# Side-chain substitutions in a minibinder for an Enterococcus GNAT acetyltransferase

The surface this minibinder covers, on a GNAT family acetyltransferase from Enterococcus, has three parts: strands that expose hydrophobic side chains, loops rich in acidic residues, and a helix that mixes charged, polar and nonpolar groups. The 80-residue binder lies across them with its second and third helices.

Target sequence: MKEMKERKIIPCEDADLLAKLYQSVQEVHHQLIPNVFKSFDYEAFRDLLQDLLATETHHFFVAWQKQPCGFIHLKEIELSDTPLMVSQRRLEIEALSVENEYQKQGVGETLLTYAADFAREKQFATLTLNFWAKNQVADFYQRNGFQVERYRACKIL

Starting binder sequence: GEEEDAENDRKIAALLTAITAVRKAKPDNEIVAILFAQAQKSLANYQSRMGGTTDPAERSRIRKRFVKIFARFLRHMLAQ

This is the structural model for those sequences.
């Protein structure tokens, strides 16, 4: 069978594959912020992904190079105008992960470029995310054109 | 209800038929082949979930979920 020579970004509706790719993201967050993130539970996560896949507002794309090598999970956010805030229509990155053997090869950047193109095609003006302070990903996103807009502060009582 | 369940069963059957037809119409498209393999795996998952429960409310929810999932597979395959 002919090997796929170029990296391709393909929509994914396979909850089993997505759960497998999500495992490392969930485990990293659990280790960093165990009070917030549970340890990975494949069956529970697969069930959650089935629910999200049934929506029109969640989108999953997998990077393929010989085999799945990374993924991105996007969520459409639409908030109505209020007396205090203008309406918001943005695309938010819920997760982005690259398999260990494919790291530092541009897979993450390719996924971000694809997400930006997808957002433009669907007429979203912004691509946003939240990341935890303990998660050392700020440099990666900054290099890819993201700027921090707000901080969430916490006081332990 | 039972009428909604029967309609969703018909929708799933029609969607799977259409997915197969698109795969046959685009036999050399690598992306369509990957999407079709994903759809076949999703079908197996659907069958397993339906076989794993007798609760009518849970079965109805599973049907509704998979109608949307198979519709999305078809849309992605048609766009290729």
């Amino acid at each position: 069978m002919k090997e796929m020579k170029e990296r391709k970004i393909i929509p994914c509706e396979d909850a089993d594959l997505l759960a497998k790719l999500y495992q490392s993201v969930q485990e990293v967050h659990h280790q960093l912020i165990p009070n917030v993130f549970k340890s990975f539970d494949y069956e529970a996560f697969r069930d959650l992904l089935q629910d999200l896949l049934a929506t029109e507002t969640h989108h999953f794309f997998v990077a393929w190079q010989k085999q799945p090598c990374g993924f991105i999970h996007l969520k459409e956010i639409e908030l109505s105008d209020t007396p205090l805030m203008v309406s918001q229509r943005r695309l938010e990155i819920e997760a982005l992960s690259v398999e260990n053997e494919y790291q530092k090869q541009g897979v993450g950047e390719t996924l971000l470029t694809y997400a930006a193109d997808f957002a433009r095609e669907k007429q979203f003006a912004t691509l946003t995310l939240n990341f935890w302070a303990k998660n050392q990903v700020a440099d990666f996103y900054q290099r890819n054109g993201f700027q921090v807009e707000r901080y969430r502060a916490c006081k332990i009582l | 209800g039972e009428e909604e369940d029967a309609e969703n069963d018909r929708k799933i059957a029609a969607l799977l038929t259409a997915i197969t037809a698109v795969r046959k119409a685009k036999p050399d498209n690598e992306i369509v082949a990957i999407l079709f393999a994903q759809a076949q795996k999703s079908l197996a998952n659907y069958q397993s979930r339906m076989g794993g429960t007798t609760d009518p409310a849970e079965r109805s929810r599973i049907r509704k979920r998979f109608v949307k999932i198979f519709a999305r597979f078809l849309r992605h395959m048609l766009a290729q």

Binder helix 2 covers I10 and W64 on the target's strands and continues past the loop carrying C12, E13 and D14. Binder helix 3 follows the target helix at Q50, D51, L53 and A54, and also reaches target loop residues E13 and E56.

All structures and binding effects described here are computed predictions, not measurements. Each mutant is compared with the parent sequence, meaning the best design up to that point, and substitutions always refer to the binder.

## 1. I69→Y

Binder I69, on helix 3, rests against target L53. Tyrosine here is predicted to impair binding and is not kept. The mutant cannot be placed reliably on the target, so its contacts are unknown, though the ring may be too large for the space.

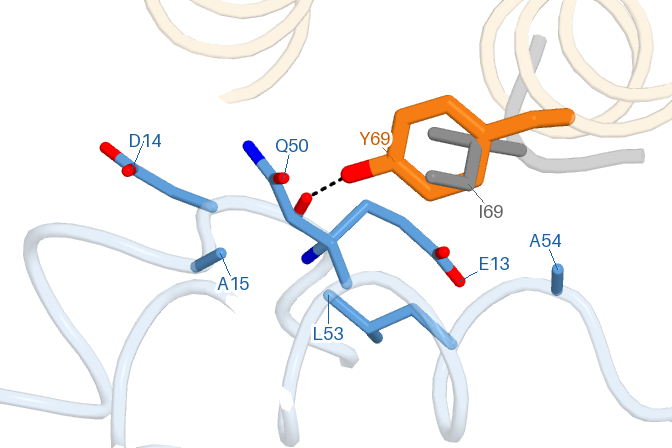
Binder substitution I69→Y, with the old side chain in gray, the new one in orange, and target residues including Q50, L53 and A54 in blue. In every panel, a dashed line is a polar contact in that particular model; a bond that most other predictions lack is treated as absent in the text.

## 2. R65→E

Binder R65, a turn earlier, forms a salt bridge with target D51 and touches A54. With the charge reversed, predicted binding is essentially unchanged, and the parent sequence stands. Glutamate still touches target A54 but sits near the like charge of D51. That tolerance suggests the salt bridge contributes little.

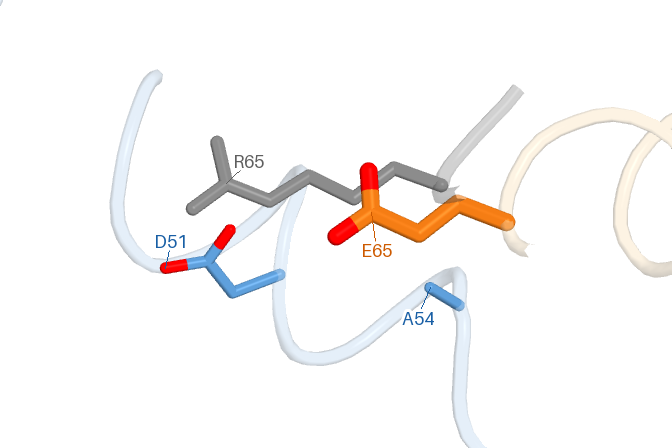
R65→E beside target D51 and A54.

## 3. N45→E

On helix 2, binder N45 only grazes target D16 and Q50. The mutant performs about as well as the parent sequence in silico and is not adopted. Glutamate gains a salt bridge to target R46 and a hydrogen bond to Q50, while binder K41 pairs with target D16 and binder R65 bonds to target Q50. The cost of removing water from these polar groups may cancel their benefit.

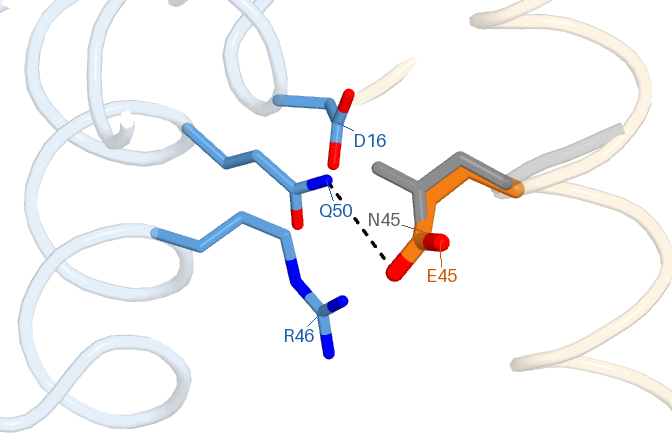
N45→E with target D16, R46 and Q50.

## 4. R72→K

Binder R72 lies against target E13 and L53, forming a salt bridge with E13 and hydrogen bonds to the backbone of L53 and T55. Lysine is predicted to improve binding greatly, and K72 enters the parent sequence.

Lysine keeps all these interactions, while binder Q38 loses its contact with target C12 and its bond to the E13 backbone. The contacts alone do not explain the gain. Possibly the compact ammonium group fits between the acid and the backbone carbonyls more easily than a broad guanidinium.

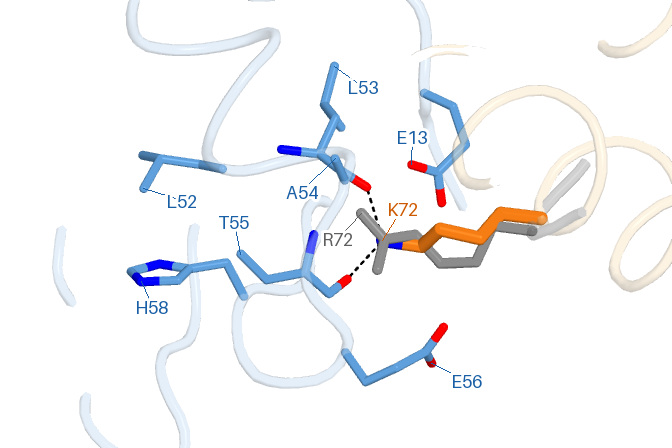
R72→K among target residues including E13, L53 and T55.

## 5. I34→W

Binder I34 sits on the hydrophobic patch formed by target I10 and W64. Tryptophan is predicted to destabilize the complex severely, so isoleucine stays. No trustworthy arrangement of the two proteins emerges. A plausible reading is that the indole, although hydrophobic, is too bulky to let helix 2 settle against the strands.

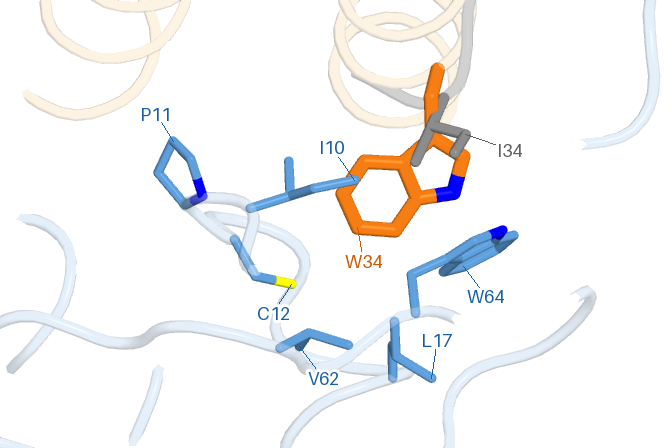
I34→W near target residues including I10, C12 and W64.

## 6. R65→K

In the current parent sequence, R65 touches target Q50 and A54 and pairs with D51. Lysine leaves predicted binding about the same, and arginine is retained. The new side chain reproduces these contacts, salt bridge included, so the shape of the cation seems unimportant here.

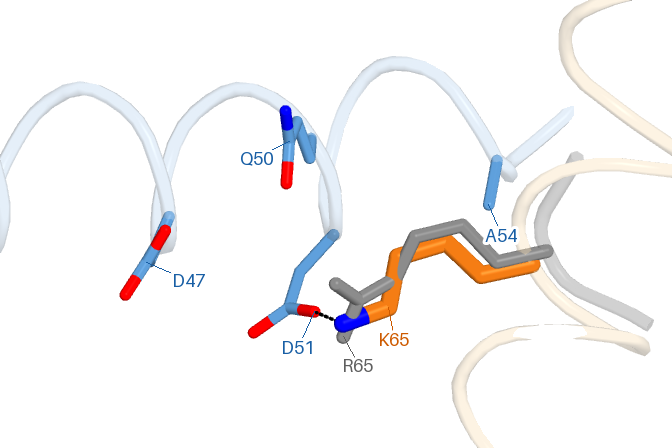
R65→K with target D47, Q50, D51 and A54.

## 7. N45→K

Binder N45 now makes a hydrogen bond to target D16. Predicted binding is sharply reduced with lysine, which is discarded. The bond disappears, and the new positive charge lies close to target R46. Binder R49 also loses its bond to target Q50, although binder Q38 regains its loop contacts. Repulsion from R46 is a likely cause, consistent with the tolerance of glutamate in mutant 3.

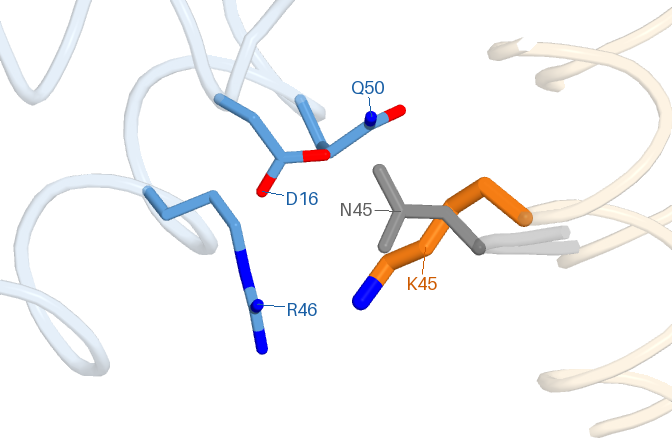
N45→K with target D16, R46 and Q50.

## 8. I69→M

The branched side chain of binder I69 meets target L53. Methionine underperforms by a wide margin in silico and is not kept. It merely brushes target E13 and L53, and binder R65 leaves target A54, while binder Q38 and K41 gain contacts. Taken with the tyrosine result, this suggests that the site needs isoleucine's compact shape as well as its hydrophobicity.

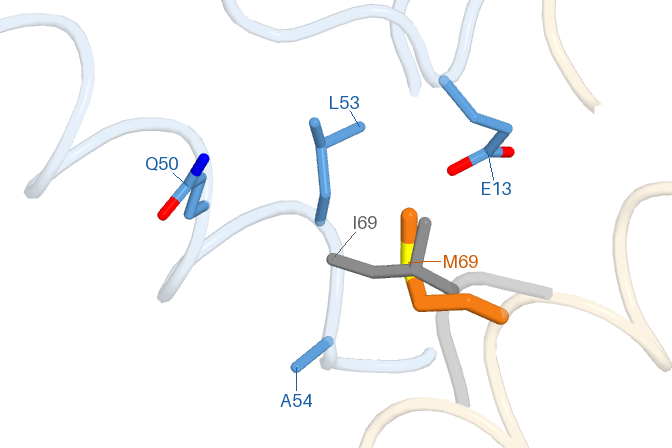
I69→M near target E13, Q50, L53 and A54.

## 9. K68→F

Binder K68, on helix 3, leans on target A54. Phenylalanine is predicted to impair binding strongly, so lysine remains. The ring actually covers more of the target, reaching T55 and E56 as well as A54. The penalty may come from removing a positive charge near an acidic surface and setting a nonpolar ring against polar loop residues.

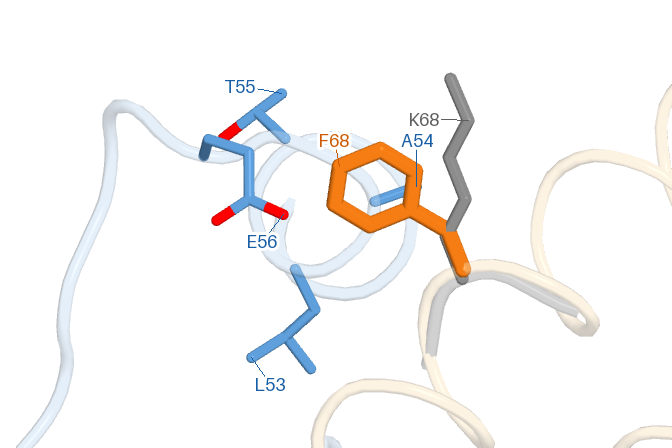
K68→F alongside target L53, A54, T55 and E56.

## 10. F73→I

The ring of binder F73 lies against target E13. Isoleucine is predicted to stabilize the complex, and the parent sequence becomes R72→K + F73→I. The contact with E13 persists, while binder Q38 now touches target C12 and hydrogen-bonds to the backbone of P11 and E13. The smaller side chain may let this target loop sit more snugly against the binder.

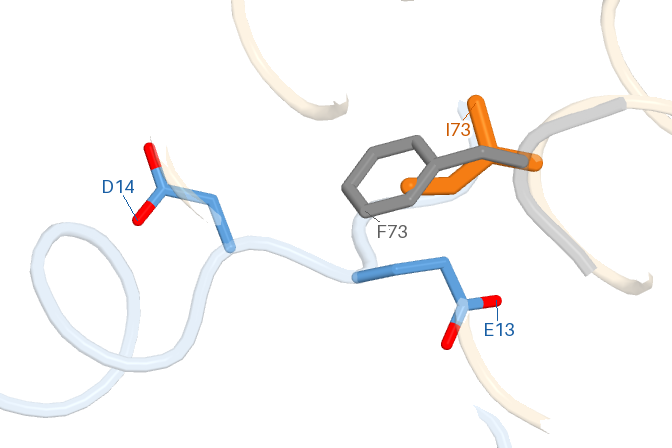
F73→I next to target E13 and D14.

## 11. I31→V

Binder I31 contacts target strand residues K8 and I10. Shortening it to valine has no clear effect on predicted binding, and the parent sequence keeps isoleucine. Valine reaches both of the same residues, so the extra methylene appears dispensable.

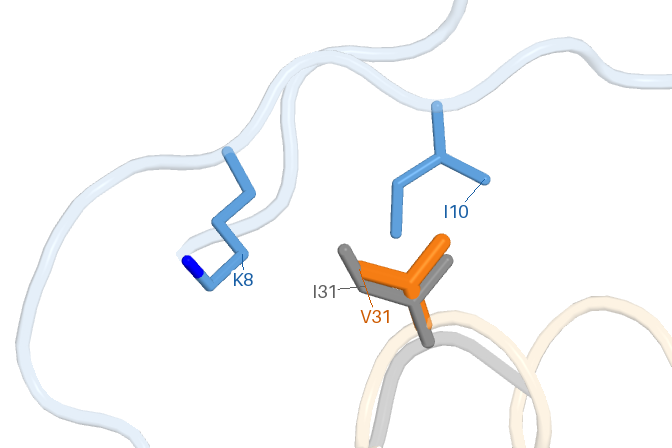
I31→V with target K8 and I10.

## 12. I69→Y

Binder I69 still rests on target L53, now with K72 and I73 as its neighbors on helix 3. In this background, tyrosine is predicted to destabilize the complex greatly and is again set aside. It touches target L53 and hydrogen-bonds to the Q50 backbone, but binder R49 loses its bond to Q50 and binder K68 leaves target A54. Accommodating the ring probably disturbs the surrounding fit.

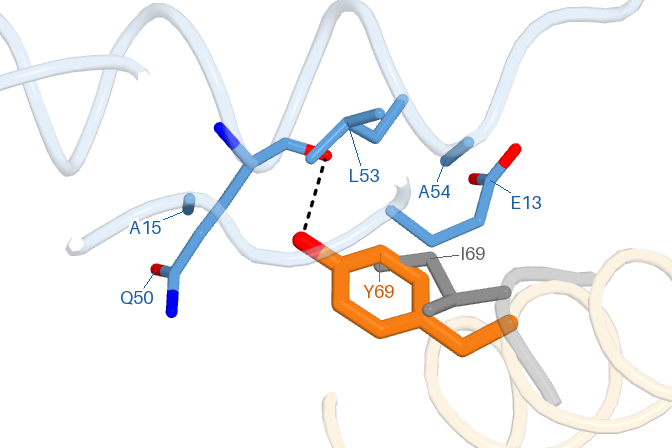
I69→Y among target residues including Q50, L53 and A54.

## 13. R65→K

Binder R65 now lies along target Q50, D51 and A54, still paired with D51. Predicted binding is effectively unchanged by lysine, so the parent sequence stays as it is. The salt bridge and the A54 contact survive, and the lost packing against target Q50 and D51 seems to matter little.

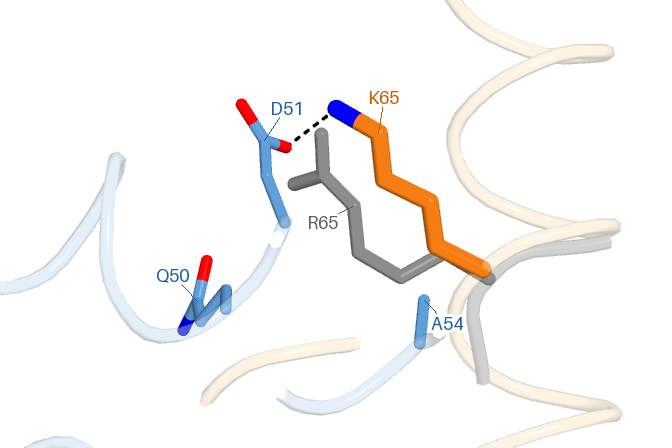
R65→K beside target Q50, D51 and A54.

## 14. L35→A

Binder L35 is part of the helix 2 cluster around target I10. Trimming it to alanine is predicted to impair binding severely, and leucine is retained. Alanine has no consistent contact with the target, and binder I34 also loses hold of I10. New contacts from binder F66 and I69 to target Q50 do not compensate. Leucine likely both buries I10 and helps seat the helix.

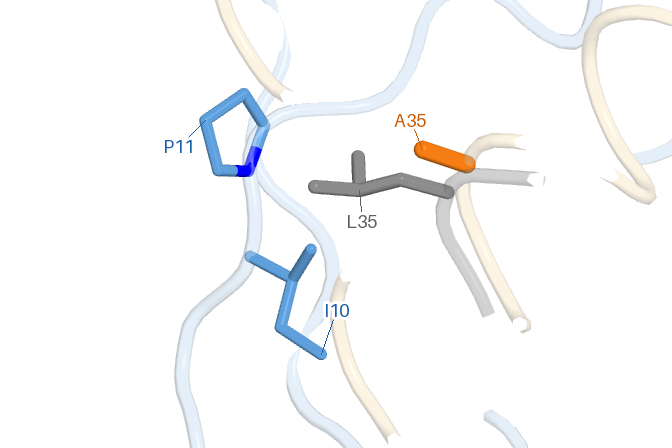
L35→A near target I10 and P11.

## 15. R65→N

The long side chain of binder R65 spans target Q50, D51 and A54. Short, neutral asparagine roughly matches it in silico and is not carried forward. Only the A54 contact remains, and binder R49 loses its bond to target Q50. With positive, negative and neutral residues all tolerated, binder position 65 does not appear to need its salt bridge to D51.

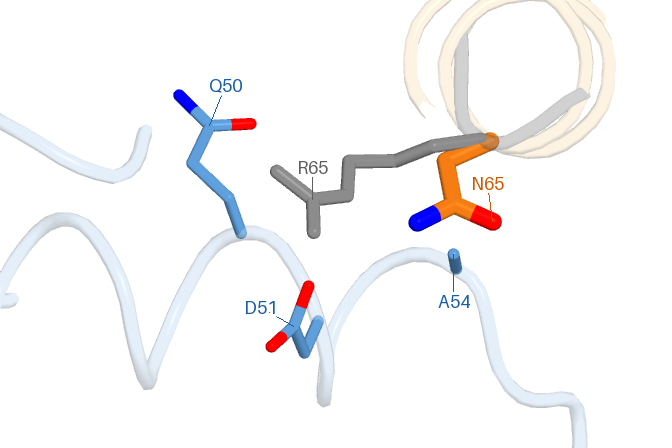
R65→N with target Q50, D51 and A54.

## 16. I34→N

Binder I34 makes nonpolar contact with target I10 and W64. With asparagine, predicted binding is about the same, and isoleucine stays. Asparagine touches both residues, and binder R49 adds packing against target Q50. Set beside mutant 5, this suggests that modest size matters more here than hydrophobicity.

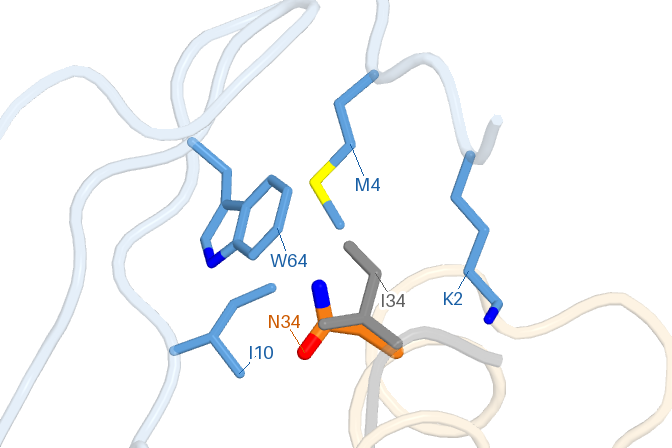
I34→N with target K2, M4, I10 and W64.

## 17. Q38→W

Binder Q38 hydrogen-bonds to the target backbone at P11 and E13 and lies against C12 and D14. Tryptophan underperforms heavily in silico and is dropped. The indole spreads over target I10, C12, D14, L17 and W64, but the backbone bonds vanish and binder L35 loses target I10. Broader coverage apparently cannot repay those losses, the latter of which echoes mutant 14.

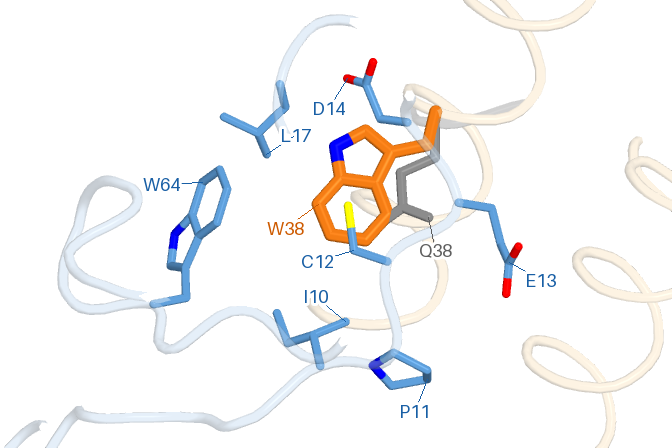
Q38→W among target residues including I10, C12, D14, L17 and W64.

## 18. R49→N

Binder R49, on helix 2, forms a salt bridge with target D47 and a hydrogen bond with Q50. Predicted binding is improved by asparagine, which joins the parent sequence. It gives up the salt bridge but keeps the hydrogen bond, and binder I69 extends its contacts to target Q50 and A54. A shorter side chain may allow the target helix to fit more closely around I69.

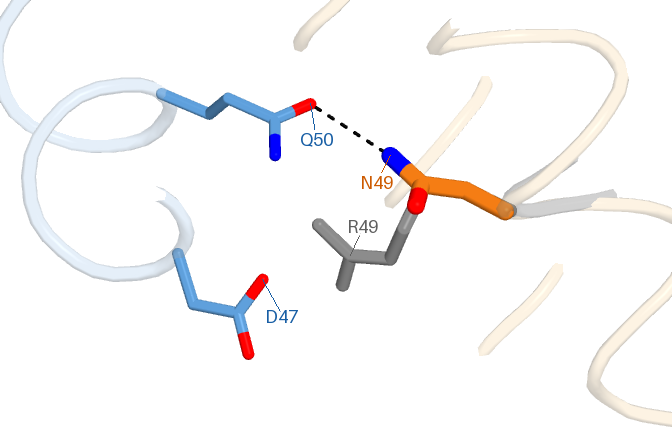
R49→N beside target D47 and Q50.

## 19. E30→Y

Binder E30 lies against target K2 and forms a salt bridge with it. Tyrosine is predicted to destabilize the complex, so glutamate is kept. The ring contacts target K8 instead. Elsewhere, binder K41 loses its salt bridge to target D16, and binder R65 and I69 lose packing against target D51 and Q50, respectively. The cost may reflect the missing charge pair, a small shift of the whole binder, or both.

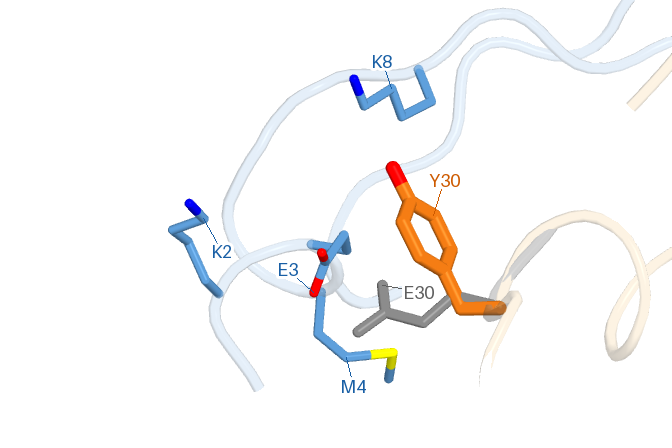
E30→Y near target K2, E3, M4 and K8.

## What this target wants from a binder

The best design in the series is mutant 18, carrying R49→N + R72→K + F73→I. It far outperforms the starting sequence in silico, and its interface is predicted with confidence.

Final binder sequence: GEEEDAENDRKIAALLTAITAVRKAKPDNEIVAILFAQAQKSLANYQSNMGGTTDPAERSRIRKRFVKIFAKILRHMLAQ

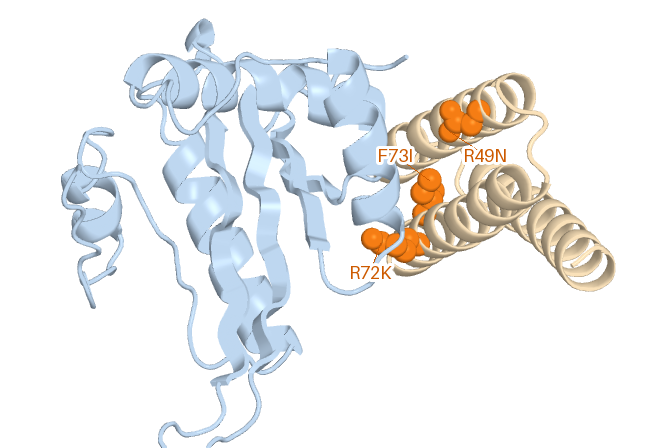
The whole final complex, with the target in pale blue, the binder in pale orange, and the side chains that differ from the start as orange spheres.

On binder helix 2, the predictions favor leucine at 35 to cover target I10 and glutamine at 38 to bond with the backbone of the adjoining loop. Positions 31 and 34 are more forgiving, accepting valine and asparagine, respectively. Glutamate is preferred to tyrosine at 30, opposite target K2, and asparagine to arginine at 49, opposite target Q50.

On binder helix 3, they favor isoleucine at 69 against target L53, lysine at 72 linking target E13 to the backbone of L53 and T55, and isoleucine over phenylalanine at 73. Lysine is the preferred residue of the two tried at 68, whereas 65 tolerates every replacement tried.

The predictions disfavor a positive charge at binder position 45 near target R46, truncation at 35, methionine at 69, and aromatic rings at 30, 34, 38, 68 or 69. Overall they favor moderately sized side chains that preserve close packing and backbone hydrogen bonds, and an extra salt bridge or a broader contact does not by itself improve predicted binding.